Fitting a minibinder to an ATP synthase delta/epsilon domain

The surface this binder covers runs from the target's strands, across several loops, to its helices, mixing nonpolar side chains with scattered charges. The target is an ATP synthase F1 complex delta/epsilon subunit N-terminal domain-containing protein from flowering plants (Mesangiospermae), and the binder is a helical minibinder of 83 residues.

Target sequence: MQILLVDMVIVPATTGQMGVLPGHVATIAELKPGVLSVHEGNDVTKYFVSSGFAFIHGNSVADIVAVEAVPVDRIDVNLVQKGLQDFTQKLNSASTDLEKAEAQIGVDVHSALNSALTG

Starting binder: SNPAYDENGNVTPERFYNAELATVEIKQIVASGKLLEEYSDKEAEKIAKNLAKKYGLMEESLLAVLLTPLYLKQAEEEAAAAQ

Predicted starting complex, target first:
Amino acid sequence: MQILLVDMVIVPATTGQMGVLPGHVATIAELKPGVLSVHEGNDVTKYFVSSGFAFIHGNSVADIVAVEAVPVDRIDVNLVQKGLQDFTQKLNSASTDLEKAEAQIGVDVHSALNSALTG
Amino acid sequence: SNPAYDENGNVTPERFYNAELATVEIKQIVASGKLLEEYSDKEAEKIAKNLAKKYGLMEESLLAVLLTPLYLKQAEEEAAAAQ
């Protein structure tokens, strides 16, 4: 996903939210699941992105390399809330290290999605 | 099944869960160091294709996410060796 930087992009970097303005120095940020916000004047467009990378180019372009990236208003909020409940139950009842790790990923993803949709 | 969209055309959260599972496997592959020692575009493409089929995800997105940490890790090792 390529973004022309007009006013600001906020990316969910693993180090915390990172604000990027036009003319930002070239950099690469690692992303965690979360909200990517594009500010253009008074308009804010929000995407939910999976783990990946943001390539910030010196020419005021940002390339978002993520496995999944969608507008937050396209996400099924009911399935997010159900998934958060289901994965929380799976984590509490998990017996093997693999089951615990997979359930924890499910909780973390659905918690981030829930925060994006209710925030 | 392909749970990318519900019957109303909304995106399901399962696609993001599957994306994170694939990312764990990618990180394990990168950490093994095998691709850095004998890097091959064909092997990286094969891994991305297999993960795309396994998780119902896009091969191109997985390939891009796989190749990024490999290039960054290779650049770090070359910089350290150039002392």
């Amino acid at each position: 996903m390529q973004i022309l930087l007009v006013d600001m992009v906020i990316v969910p970097a693993t180090t915390g939210q990172m604000g990027v303005l036009p003319g930002h120095v070239a950099t690469i940020a690692e992303l965690k699941p979360g909200v990517l916000s594009v500010h253009e004047g008074n308009d804010v467009t929000k995407y939910f992105v999976s783990s990946g990378f943001a390539f910030i180019h010196g020419n005021s372009v940002a390339d978002i390399v993520a496995v999944e990236a969608v507008p937050v208003d396209r996400i099924d909020v009911n399935l997010v809330q159900k998934g958060l409940q289901d994965f929380t139950q799976k984590l509490n009842s998990a017996s093997t290290d693999l089951e615990k790790a997979e359930a924890q990923i499910g909780v973390d993803v659905h918690s981030a999605l829930n925060s994006a949709l209710t925030g | 099944s392909n749970p990318a969209y519900d019957e109303n055309g909304n995106v399901t959260p399962e696609r993001f869960y599957n994306a994170e599972l694939a990312t764990v496997e990618i990180k394990q592959i990168v950490a093994s160091g095998k691709l850095l020692e004998e890097y091959s575009d064909k092997e990286a493409e094969k891994i991305a294709k297999n993960l795309a089929k396994k998780y119902g995800l896009m091969e191109e997105s997985l390939l891009a996410v796989l190749l990024t940490p490999l290039y960054l890790k290779q650049a770090e090792e070359e910089a350290a060796a150039a002392q």

Nothing here is measured in a lab: both the structures and the effect of each replacement are computed predictions. Each mutant is built on and compared with the baseline, meaning the best design so far.

The first mutant is Y17F, in the binder's first helix. The tyrosine lies against target F87, I105 and G106 and hydrogen bonds to the backbone of target E102. The modelled interface is essentially unchanged, so the starting design remains the baseline. Phenylalanine keeps the packing and gives up the hydrogen bond, which suggests that the hydroxyl adds little.

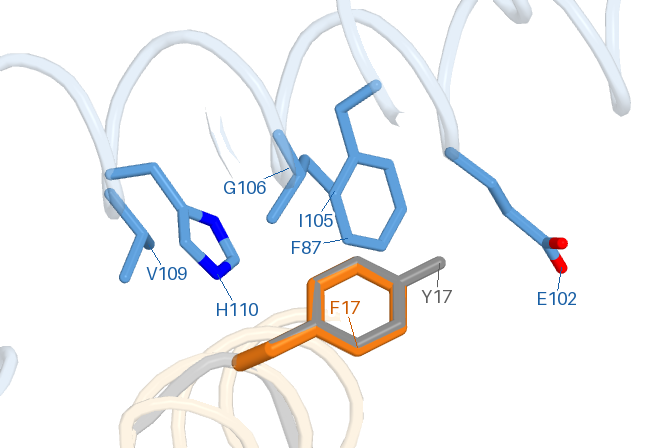
Y17F, with the old side chain in gray, the new one in orange, and target residues including F87, E102 and I105 in blue. Here and below, any dashes link polar atoms that lie close in one sampled model; a bond that most other predictions lack is treated as absent in the text.

F16A replaces the neighboring ring, which sits among target F48, V49, S50, E68, V70, I75 and L113. This is computed to be unfavorable, and F16 stays. Alanine reaches only F48. Binder V11 also loses its packing with target R74 and I75 and its backbone hydrogen bond to D76, although binder N10 picks up R74. Removing the ring probably leaves a largely nonpolar pocket unfilled and unsettles the adjacent binder loop.

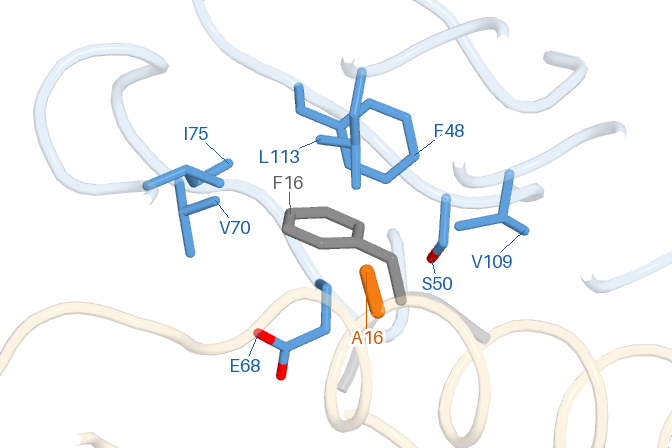
F16A among target residues including F48, V70, I75 and L113.

Further along the first helix, K27Y replaces a lysine that forms a salt bridge with target E30. The prediction comes out about even, and the baseline stands. Tyrosine rests against target F53 instead, while binder F16 loses touch with target V49. The aromatic contact may offset the lost charge pair, or neither may count for much.

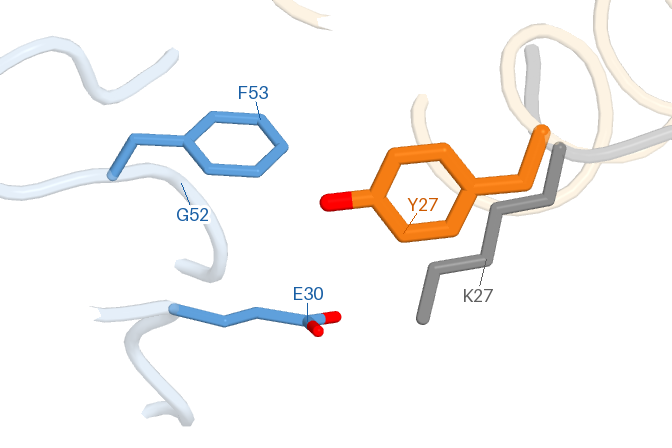
K27Y near target E30, G52 and F53.

V65S is in the binder's third helix, where the valine covers the target's own V65, along with A66 and V67. The replacement is computed to be neutral and is not kept. Serine only grazes those residues, and binder L72 gains contact with target F53. Close nonpolar packing here seems dispensable, unless the new contact compensates.

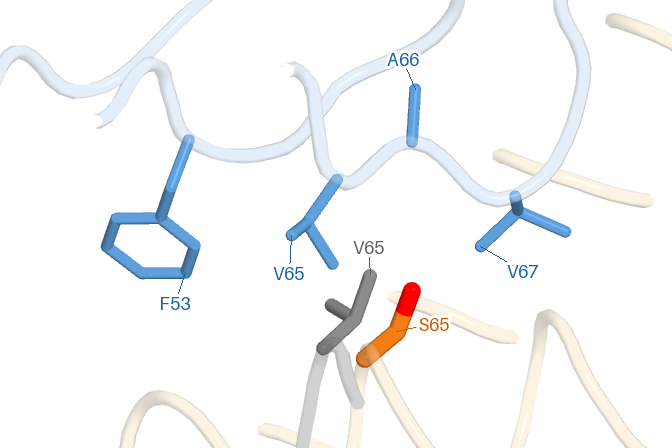
Binder V65S opposite target F53, V65, A66 and V67.

A19S adds a hydroxyl to a first-helix alanine that meets target V67 and E68. The modelled interface holds steady, and alanine stays. Serine touches only V67, binder L57 also loses E68, and binder N10 gains target R74. A small polar group appears to be tolerated, but it finds no hydrogen bond to the target.

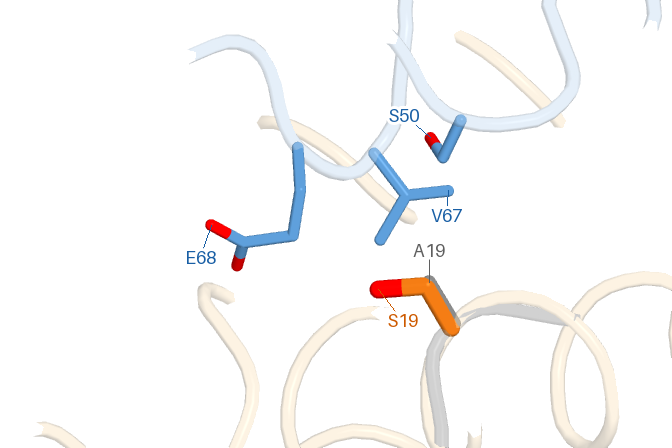
A19S beside target S50, V67 and E68.

L57I changes the branching of a binder loop residue that leans on target E68. It makes no real difference to the prediction and is set aside. Isoleucine contacts target V67 instead, plausibly an even trade for a side chain of the same size.

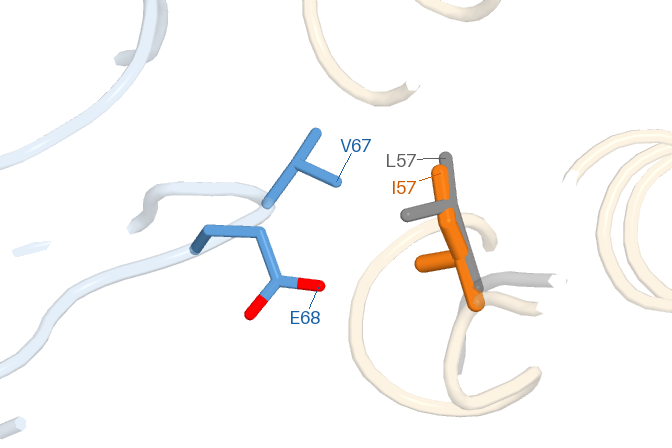
L57I with target V67 and E68.

P3A sits in the loop at the binder's N-terminus, where the proline has no consistent contact with the target. The modelled interface improves, and this mutant becomes the baseline. Alanine has no consistent contact either, so the contacts do not explain the gain. One possibility is that a less constrained backbone lets the loop settle more comfortably.

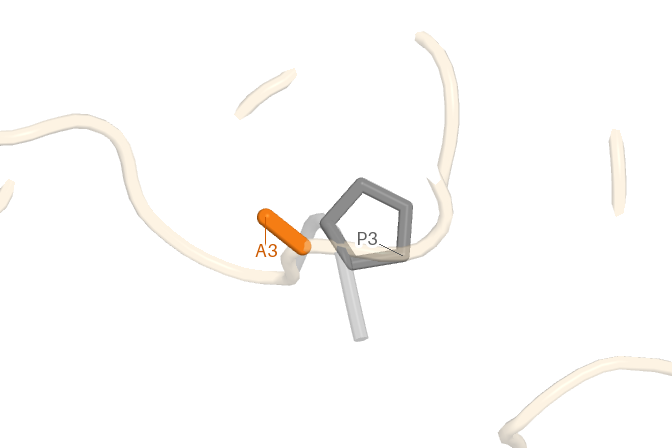
P3A, with no target residue near enough to be drawn.

On the P3A baseline, E37K reverses the charge of a binder loop residue that makes no lasting contact with the target. The computed effect is neutral, so E37 stays. Lysine does not engage the target either. A backbone hydrogen bond appears elsewhere, between binder G9 and target R74, without evident benefit.

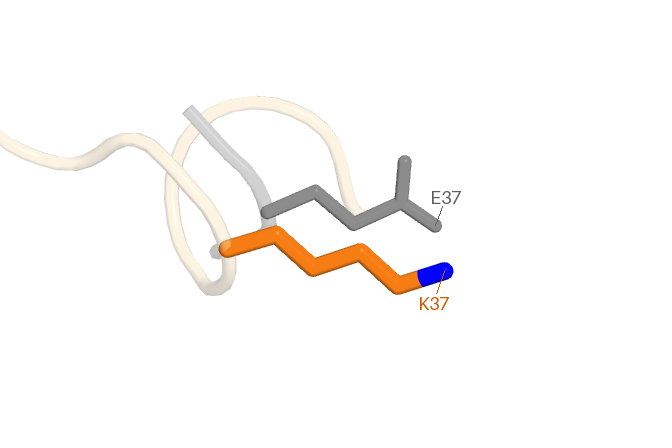
E37K, with no target residue within drawing range.

A19S is now tried alongside P3A, again replacing the alanine next to target V67 and E68. The modelled interface neither improves nor deteriorates, and the baseline is unchanged. As before, serine keeps V67, while both it and binder L57 lose E68. Those contacts with the glutamate seem to contribute little.

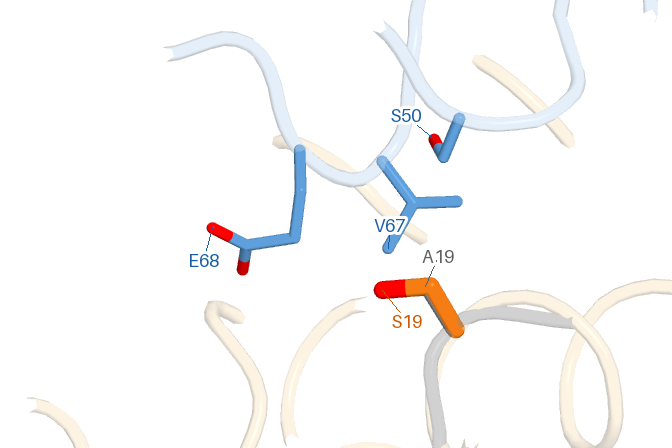
A19S and the nearby target residues S50, V67 and E68.

A64L enlarges a third-helix alanine that only brushes target V65. The mutant is computed to be level with the baseline and is not carried forward. Leucine does make fuller contact with that valine, but perhaps buries too little extra surface to matter.

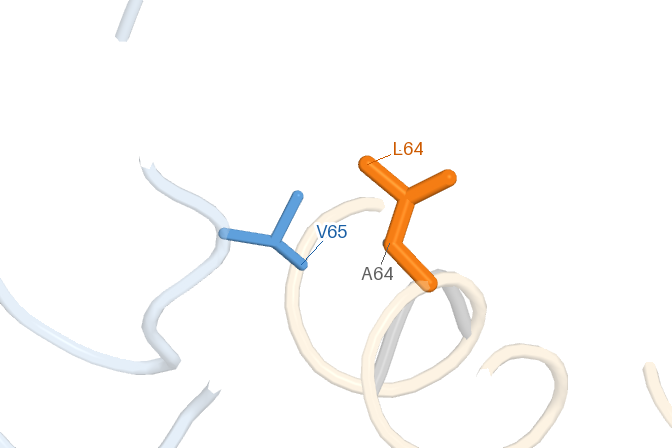
A64L facing target V65.

L57I returns on the P3A baseline, where the leucine touches both target V67 and E68. There is no appreciable change in the prediction, and leucine stays. Isoleucine retains only V67, another sign that packing against E68 is optional here.

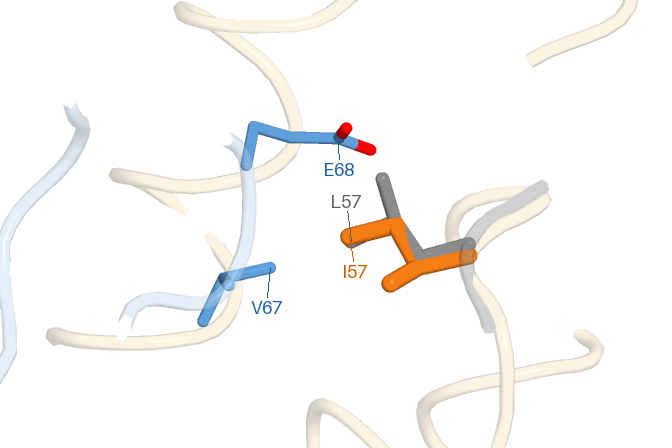
L57I alongside target V67 and E68.

L57Y puts an aromatic ring in place of that same leucine, beside target V67 and E68. The modelled interface deteriorates, and the mutant is dropped. Tyrosine keeps only V67, binder S61 loses its own contact with V67, and binder N10 gains target R74. Since isoleucine gives up E68 at no cost, the likelier problem is the ring's bulk disturbing the fit around V67.

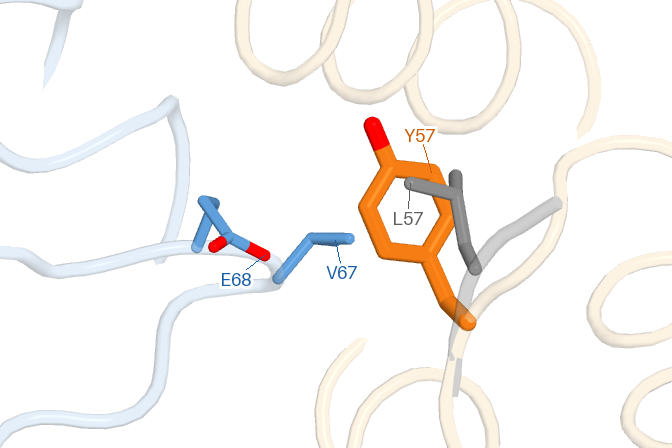
L57Y next to target V67 and E68.

F16V places a branched nonpolar side chain where the ring contacts target F48, V49, S50, E68, V70, I75 and L113. The computed effect is unfavorable, so the baseline keeps F16. Valine reaches target F48, V109 and L113. Binder V11 loses its packing with target R74 and binder L57 parts from target V67 and E68, while binder G9 and N10 gain contacts with R74. Taken with F16A, this suggests that the pocket needs volume as well as nonpolar character.

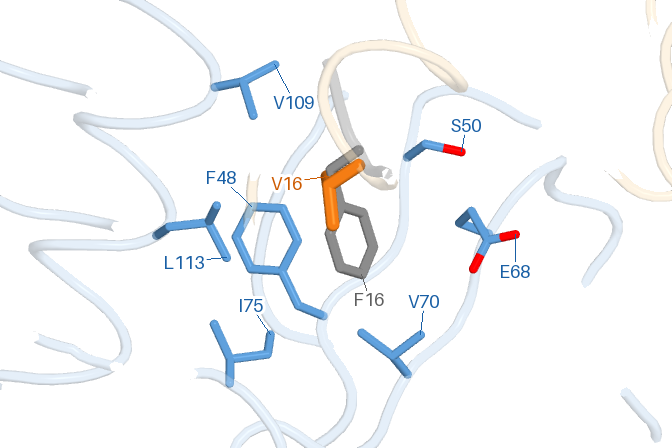
F16V among target residues including F48, V70, V109 and L113.

L62F replaces a third-helix leucine that rests on target V67. With this mutant the modelled interface deteriorates, and L62 is retained. Phenylalanine still touches V67, but binder L57 no longer does. As at position 57, a ring may crowd the binder residues gathered around this valine.

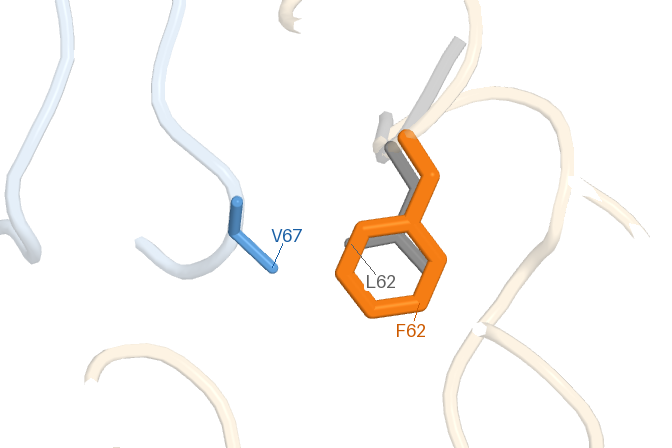
L62F beside target V67.

A44I is in the binder's second helix, at an alanine with no persistent target contact. It is computed to be favorable, making P3A+A44I the baseline. Isoleucine makes no persistent contact either, so the interface offers no direct explanation. The larger side chain might firm up the binder's own packing, but that is a guess.

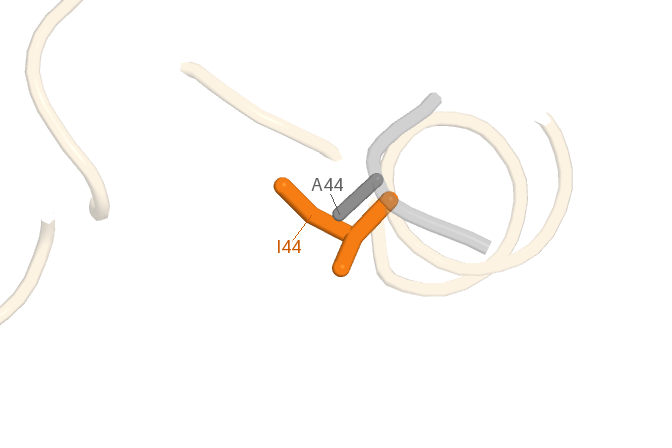
A44I, with no target residue close enough to show.

R15E reverses the charge of a first-helix arginine that lies along target E68 and forms a salt bridge with it. The prediction hardly moves, and arginine stays. Glutamate still touches E68, now putting like charges together, while binder F16 loses target I75 and binder L57 loses E68. The salt bridge appears to be worth little, possibly because water screens the charges.

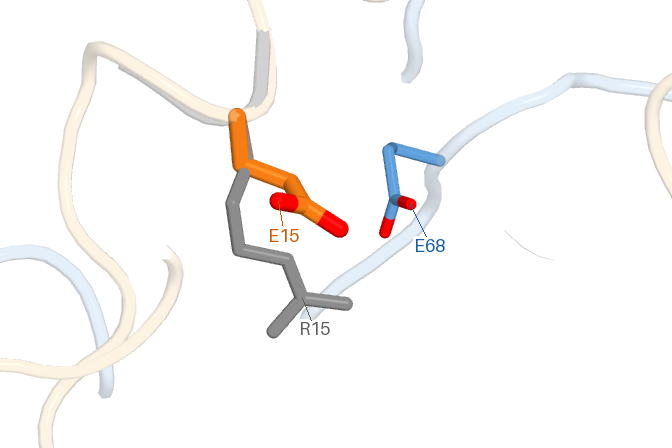
R15E opposite target E68.

P69V replaces a proline in the binder's third helix that contacts target F53. The modelled interface improves, and the baseline becomes P3A+A44I+P69V. Valine keeps the F53 contact and binder L72 joins it, while binder T23 loses target S51. Valine can supply the helical backbone hydrogen bond that proline cannot, which may steady the helix over F53. The L72 contact alone is a doubtful explanation, since it also appears with the neutral V65S.

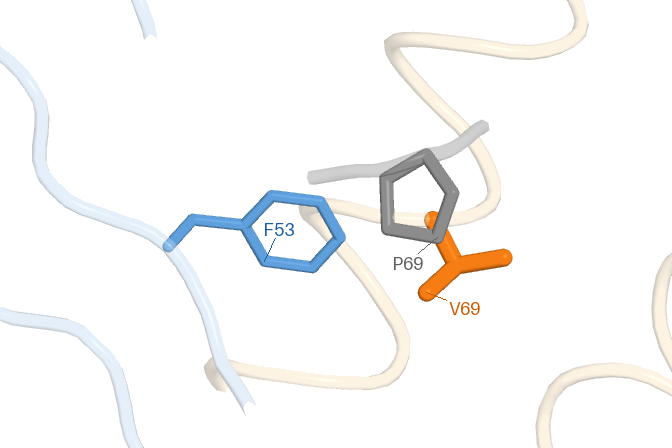
P69V against target F53.

A64I puts a branched side chain at the third-helix alanine that skims target V65. The replacement is computed to be neutral and is not adopted. Isoleucine settles against that valine and binder L21 gains target I105, but binder V65 loses target V65 and binder L57 loses target V67 and E68. As with leucine, extra bulk here seems to bring no net benefit.

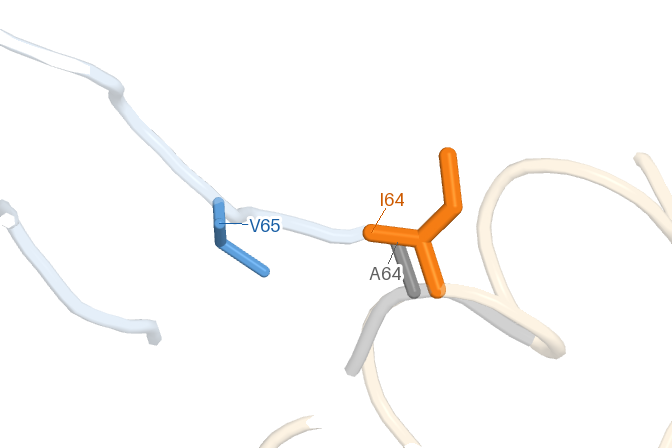
A64I next to target V65.

The best design overall is P3A+A44I+P69V. Its modelled interface is greatly improved over the starting one and is predicted with confidence.

Final binder: SNAAYDENGNVTPERFYNAELATVEIKQIVASGKLLEEYSDKEIEKIAKNLAKKYGLMEESLLAVLLTVLYLKQAEEEAAAAQ

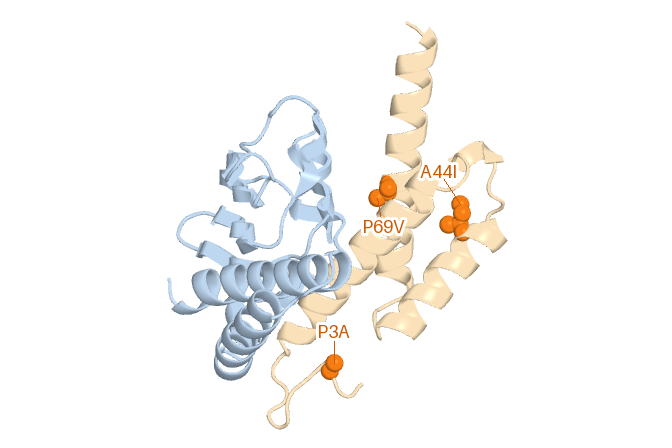
The final complex, with the target in pale blue, the binder in pale orange, and the side chains of P3A+A44I+P69V as orange spheres.

What the predictions favor most clearly at the interface is a large nonpolar side chain at binder position 16, where phenylalanine fills the pocket lined by target F48, V70, I75 and L113. Around target V67 they favor medium aliphatic side chains: leucine or isoleucine at binder position 57, and leucine at 62. Over target F53, they prefer valine to proline at binder position 69. Alanine at 3 and isoleucine at 44 are favored too, so positions without direct contacts deserve attention.

The final model also pairs the backbone of binder V11 with target R74 and D76, and hydrogen bonds binder E20 to target S51, though neither binder position is tested. Binder position 17 accepts either tyrosine or phenylalanine, the salt bridges from binder R15 and K27 can each be given up, and a larger side chain at 64 adds little. The predictions argue against shrinking binder F16, putting rings at 57 or 62, and leaving a proline in the helix at 69.